The target is ribonucleoside-diphosphate reductase from Pseudonocardiaceae, possibly a single domain of it.

Target sequence: MPQDVTDAAPVTPTRSRRRLPRVRSGYRLDVDIGGTEFGMTVNVDGDQRLGAVFLDHSKHGSFTHGLVATISELLSTALAYGMPVDEFVERFLHTRFDPCGLTSDPDIRWAASPMDYLARRIGKDFLPRQRQITLGITDANTAAVTA

Starting nanobody, numbered sequentially along the chain: EVQLVESGGGLVQAGDSLRLSCTASGRDFFIFAMAWFRQAPGKEREFVSVIKMVSGVTDYADSVRGRFSISADSAKNTVYLQMNSLKPEDTAVYYCAVKVNTPSDRLYLEKYLDHWGQGTQVTVSS

In silico complex, binder last:
Amino acid sequence: MPQDVTDAAPVTPTRSRRRLPRVRSGYRLDVDIGGTEFGMTVNVDGDQRLGAVFLDHSKHGSFTHGLVATISELLSTALAYGMPVDEFVERFLHTRFDPCGLTSDPDIRWAASPMDYLARRIGKDFLPRQRQITLGITDANTAAVTA
Amino acid sequence: EVQLVESGGGLVQAGDSLRLSCTASGRDFFIFAMAWFRQAPGKEREFVSVIKMVSGVTDYADSVRGRFSISADSAKNTVYLQMNSLKPEDTAVYYCAVKVNTPSDRLYLEKYLDHWGQGTQVTVSS
């Protein structure tokens, strides 16, 4: 029922966490970024919304492996609480830190960091083409209408 | 192994509409995207449209933009191509194709598609 906008709605910090099904849908890839190999896993929910993202570094037990795993958990938690994909991409695009440089992904020849790469891959796969062009992720004049 | 079955082709008059469908079947795969290509007699096969099944994002060749619409039912691994305002130039064998397991931006190029259907004939008479 329509209510007085000042009084009727509770303050609802909607903190509910969206859970993915036990059988996950999505894709997985391996990528070399600046000479370092990462795994990237992307899960979607039943409504084809981005649900989780994981980066994995192959050396188990290392400090770097632990940090990458922890960051992946935080990223997926942010998505589970409803972070818009557009904001997710904008926040991490152009982030600079090593390893950086040439990548083995033919769609993303260079990345400023593993997080920049991740933002670019997600942007290409989940954002409308016009938004990708505006963000500089995809060239405006690529073939077959593009990219 | 992934198998693709197209349906919906036929003979129509210029200005008519047709709806193609394509269903992917098999096991042990994830469908990233499904695409339509077409090959007119004496010509090379060309890109028509793609939908990324993972996200619903679509793209089209300029020659069909505004007339054709691609959609999907991800639960059924099925893609549809609604073809409106058909022209004799749209006469071709229409092929369904799929990209599985990994992403690509280059799905307008046939070498980046993993599996292909047998094709369905669409003929548009003047």

All structures and outcomes here come from computational prediction, not measurement, and real binding may differ.

## Mutant 1

The nanobody swap p.Asn101Asp, in CDR3, improves the modelled interface. Both side chains only graze target Tyr27 and Arg28. The added negative charge might suit the nearby arginine, but no salt bridge appears, so the contacts leave the gain unexplained. This mutant becomes the working design.

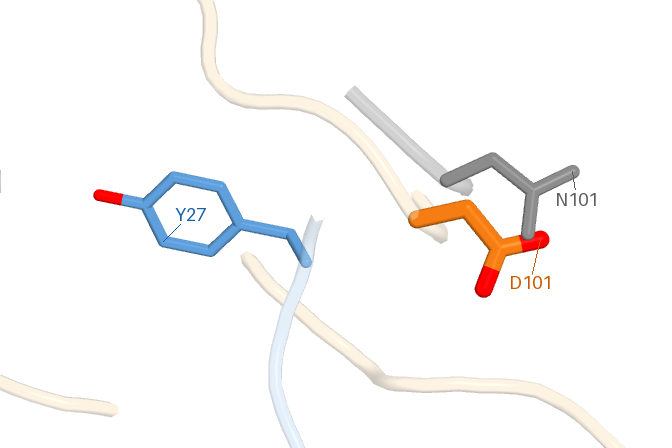
The p.Asn101Asp swap beside target Tyr27, with the old side chain gray, the new one orange and target residues blue. Only one of the repeated predictions is pictured each time, with dashes for its possible hydrogen bonds; a bond that most other predictions lack is treated as absent in the text.

## Mutant 2

With p.Phe30Tyr in CDR1, the modelled interface deteriorates sharply. The phenylalanine lies against target Ser25, Gly26, Tyr27 and Val44, whereas the mutant cannot be placed reliably. The added hydroxyl may lack room or a hydrogen-bond partner there. Phe30 stays.

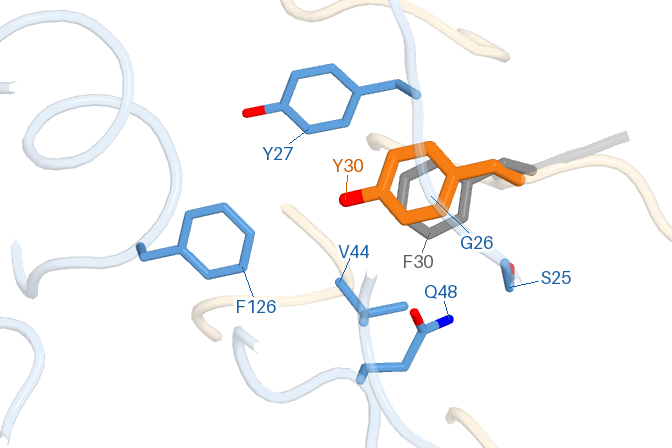
The p.Phe30Tyr swap laid onto the earlier pose, near target Ser25, Gly26, Tyr27 and Val44.

## Mutant 3

Together, p.Val54Pro in CDR2 and p.Tyr108Ile in CDR3 are predicted to stabilize the complex. Proline keeps valine's contact with target Phe126. Where the tyrosine had no consistent partner, isoleucine rests against target Val145 and Thr146 and forms a backbone hydrogen bond with the latter.

The pose shifts: binder Val50 reaches target Val145, and binder Lys52 moves its hydrogen bond from the backbone of target Lys124 to that of Ala144. A more rigid CDR2 or a closer hold on the target's C-terminal tail could contribute, but neither swap is isolated. Both are carried forward.

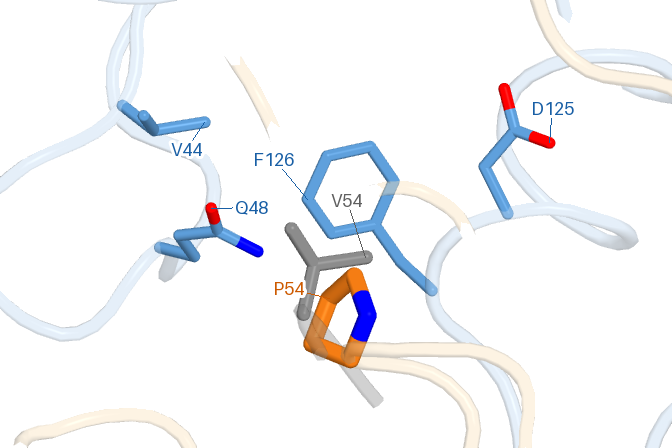
The p.Val54Pro swap with target Val44, Gln48, Asp125 and Phe126.

## Mutant 4

The swap p.Ile108Gln leaves predicted binding about the same. Glutamine loses isoleucine's contacts with target Val145 and Thr146, and other links to the tail disappear, while binder Thr102 gains contact with target Leu29. That gain may compensate, or the isoleucine contacts may be dispensable. The working design keeps Ile108.

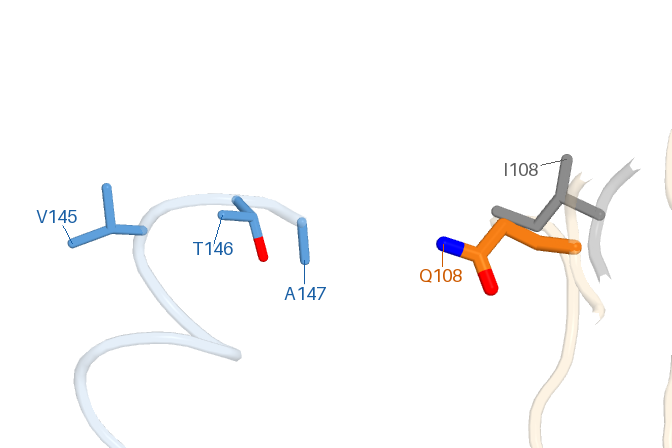
The p.Ile108Gln swap beside target Val145, Thr146 and Ala147.

## Mutant 5

The modelled interface improves with p.Asp28Thr in CDR1 and p.Thr102Arg in CDR3. Binder position 28 has no lasting target contact before or after. At 102, a threonine that merely brushed target Leu29 gives way to an arginine that forms a salt bridge with target Asp105, although binder Lys52 loses its bond to target Ala144. The charge pair is a plausible source of the gain, but is not tested alone. Both swaps join the working design.

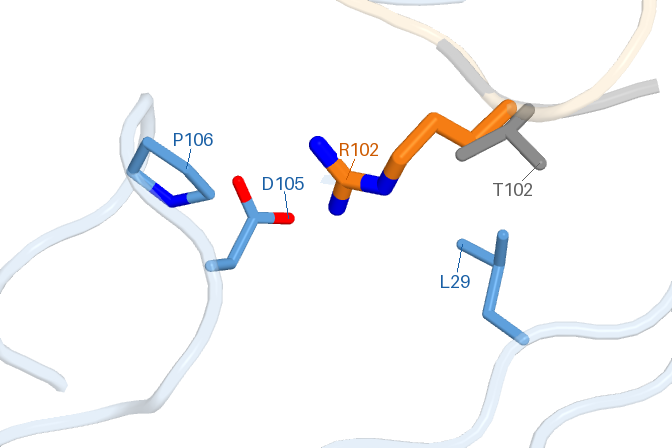
The p.Thr102Arg swap with target Leu29, Asp105 and Pro106.

## Mutant 6

Combining p.Pro103Arg and p.Ser104Lys in CDR3 is predicted to destabilize the complex severely. Binder Pro103 nestles against target Leu29, Arg121 and Asp125, and binder Ser104 skims target Asp107. The mutant has no dependable placement. Long cationic side chains may crowd this site or be repelled by target Arg121. Neither swap is kept.

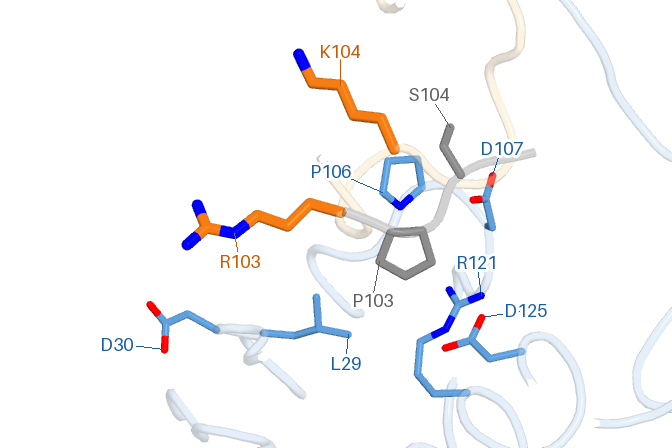
The p.Pro103Arg and p.Ser104Lys swaps laid onto the earlier pose, near target Leu29, Asp107, Arg121 and Asp125.

## Mutant 7

The CDR3 swap p.Arg106Gly is predicted to weaken binding greatly. Arginine lies against target Ala147, while glycine makes only glancing contact with Ala144 through Thr146. Binder Tyr112 also loses target Ala147, and binder Ser74 loses target Gln48. The long side chain may help hold CDR3 in shape against the tail, and it is retained.

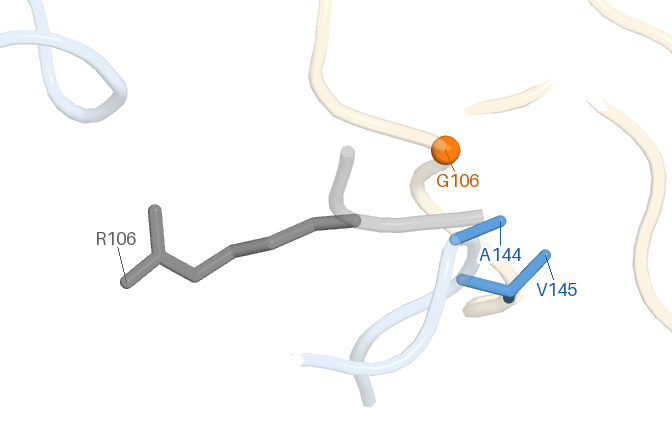
The p.Arg106Gly swap near target Ala144 and Val145, with the old binder laid onto the new pose.

## Mutant 8

When p.Phe32Trp in CDR1 accompanies p.Asp59Leu in CDR2, the modelled interface deteriorates markedly. Tryptophan extends the phenylalanine's contact with target Tyr27 to Gly26, Gln48 and Phe126. Leucine, however, cannot reproduce the aspartate's hydrogen bonds to the backbone of target Ala144 and Val145. The pose shifts, and binder Phe30 leaves target Gly26 and Tyr27. Either ring bulk or lost hydrogen bonds could be responsible, and both swaps are dropped.

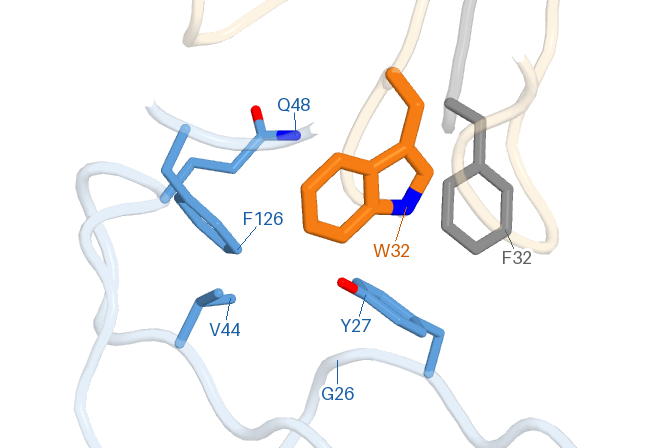
The p.Phe32Trp swap among target Gly26, Tyr27, Gln48 and Phe126.

## Mutant 9

The pair p.Asp59Ser and p.Asp105Leu is predicted to destabilize the complex strongly. Binder Asp105, in CDR3, forms a salt bridge with target Lys124 and uses its backbone to hydrogen-bond to target Asp107 and Thr146. No trustworthy pose emerges for the mutant. Leucine removes the charge pair, and serine may be too short to replace binder Asp59 at the tail. Both aspartates remain.

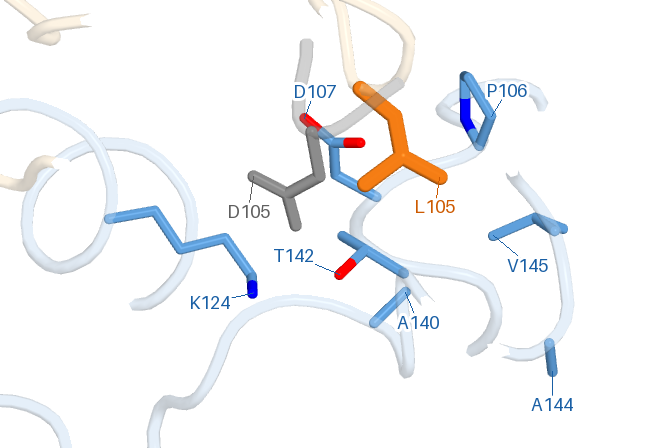
The p.Asp105Leu swap with target Asp107, Lys124, Ala144 and Val145.

## Mutant 10

Introducing p.Pro54Tyr with p.Ile108Asn is predicted to weaken binding substantially. The proline sits against target Asp125 and Phe126, and the isoleucine against the tail, but the mutant's position is uncertain. Since polar glutamine was tolerated at 108, the bulky tyrosine is the likelier cause, though it is not isolated. The working design is unchanged.

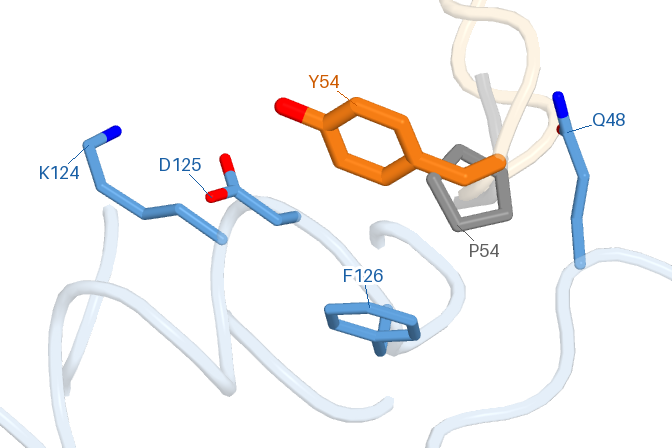
The p.Pro54Tyr swap laid onto the earlier pose, near target Gln48, Lys124, Asp125 and Phe126.

## Mutant 11

The modelled interface deteriorates heavily with the CDR2 swaps p.Val50Met and p.Val57Gln. Glutamine preserves contact with target Arg129 and adds a hydrogen bond to target Gln132, but methionine loses valine's contact with target Val145. The pose shifts, and binder Asp59 no longer bonds to that residue. A looser hold on the tail may outweigh the new bond. Both valines stay.

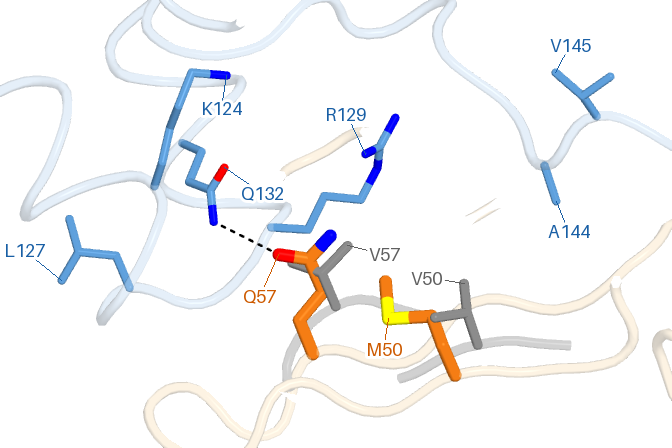
The p.Val57Gln and p.Val50Met swaps with target Arg129, Gln132 and Val145.

## Mutant 12

On its own, p.Pro103Ile is predicted to destabilize the complex considerably. Isoleucine still touches target Arg121 but loses Leu29 and Asp125, and binder Asp59 loses its bond to target Val145. Hydrophobicity alone thus seems insufficient, and proline's compact ring and constrained backbone probably matter. Pro103 is kept.

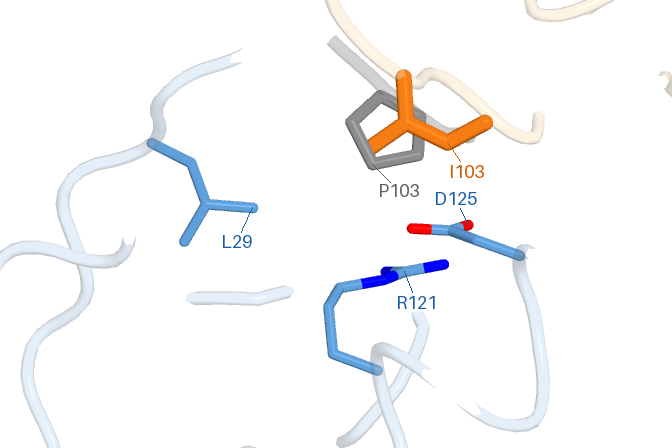
The p.Pro103Ile swap among target Leu29, Arg121 and Asp125.

## Mutant 13

A single swap, p.Asp105Ser, is predicted to weaken binding drastically. Serine cannot form the salt bridge with target Lys124, and the mutant finds no convincing pose. As with leucine, the missing carboxylate is a likely cause, even though it sits near the like charge of target Asp107. The binder keeps Asp105.

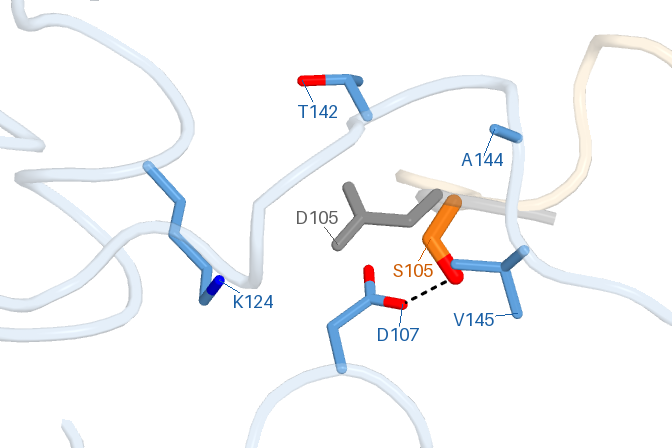
The p.Asp105Ser swap with target Asp107, Lys124, Ala144 and Val145.

## Mutant 14

The modelled interface is essentially unchanged in quality by p.Tyr112Val in CDR3. Valine gives up the tyrosine's contact with target Ala147, and binder Ser74 leaves target Gln48. These contacts appear peripheral, so their loss probably does not explain mutant 7. The working design retains Tyr112.

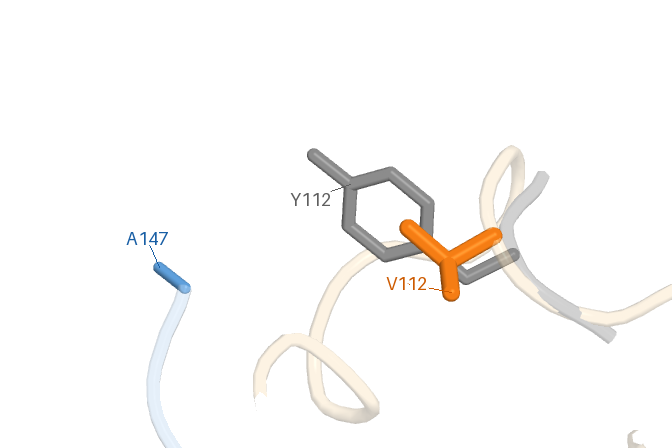
The p.Tyr112Val swap beside target Ala147.

## Mutant 15

Pairing p.Pro103Lys with p.Asp105Thr is predicted to destabilize the complex profoundly. The mutant cannot be positioned with confidence. It lacks both the proline that fits against target Leu29, Arg121 and Asp125 and the carboxylate that pairs with target Lys124. The single swaps at these positions suggest that either loss could suffice. Neither swap is adopted.

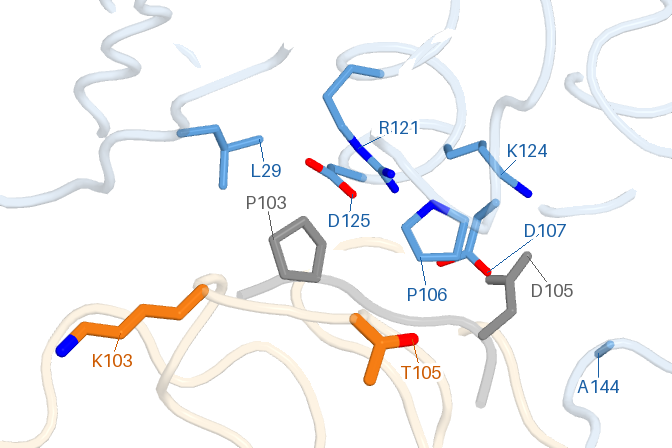
The p.Asp105Thr and p.Pro103Lys swaps laid onto the earlier pose, near target Leu29, Arg121, Lys124 and Asp125.

## Mutant 16

With p.Thr58Phe in CDR2 and p.Arg106Lys, the modelled interface deteriorates steeply. Binder position 58 only grazes target Ala144 in either form. Lysine keeps the positive charge but loosens the contact with target Ala147, and binder Asp59 loses its bond to target Val145. Arginine's shape may matter beyond its charge, although the phenylalanine could also be responsible. Both swaps are discarded.

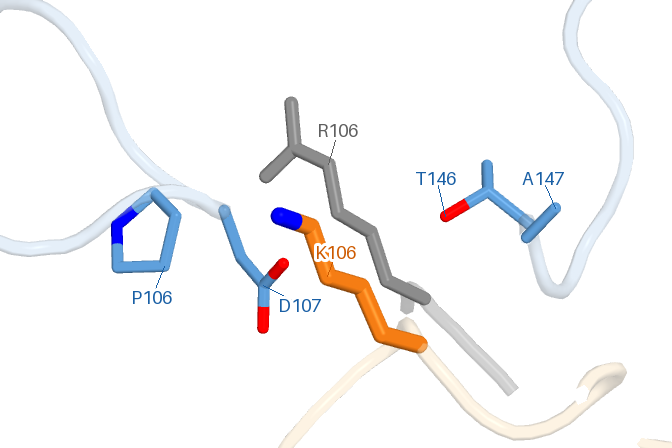
The p.Arg106Lys swap with target Pro106, Asp107, Thr146 and Ala147.

## Mutant 17

The swap p.Phe32Pro is predicted to weaken binding. Proline loses the aromatic contact with target Tyr27, and binder Pro103 moves from target Leu29 toward Tyr27. The missing ring, or a distorted CDR1 backbone, may account for the decline. Phe32 stays.

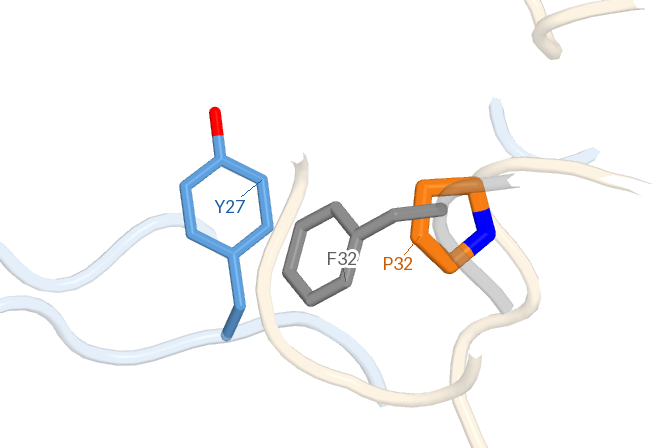
The p.Phe32Pro swap beside target Tyr27.

## Final design and target preferences

The best design overall is mutant 5, carrying p.Asp28Thr, p.Val54Pro, p.Asn101Asp, p.Thr102Arg and p.Tyr108Ile. Its interface is modelled with confidence, and it is predicted to bind far more strongly than the starting nanobody.

Final sequence: EVQLVESGGGLVQAGDSLRLSCTASGRTFFIFAMAWFRQAPGKEREFVSVIKMPSGVTDYADSVRGRFSISADSAKNTVYLQMNSLKPEDTAVYYCAVKVDRPSDRLILEKYLDHWGQGTQVTVSS

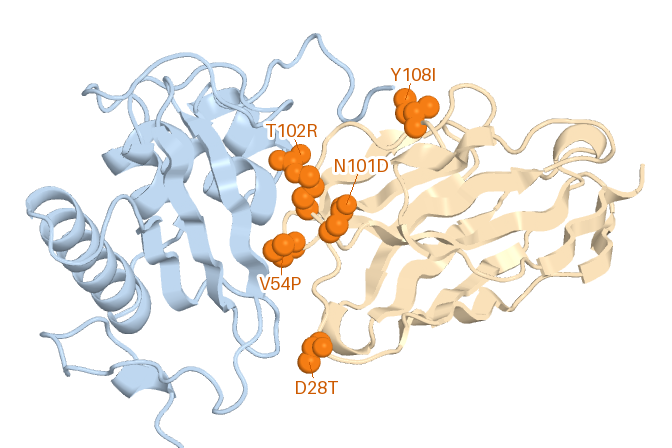
The final complex, with the target pale blue, the binder pale orange and side chains that differ from the start as orange spheres.

The predictions favor phenylalanines at binder positions 30 and 32 against target Tyr27, proline at 103 against target Leu29, Arg121 and Asp125, aspartate at 105 opposite target Lys124, and arginine at 106 by target Ala147. Single swaps support each of these choices.

Evidence from paired swaps is less direct. It favors binder Arg102 opposite target Asp105, a compact residue such as binder Pro54 on target Phe126, and binder Val50 and Asp59 holding the tail through nonpolar contact and hydrogen bonds to its backbone. Binder positions 108 and 112 appear more permissive, accepting glutamine and valine respectively.

The predictions disfavor adding a hydroxyl to binder Phe30, removing the ring of Phe32, replacing Pro103, neutralizing Asp105 or stripping the side chain from Arg106. They also disfavor combinations that gain contacts elsewhere while displacing the established hold on target Tyr27 or the tail.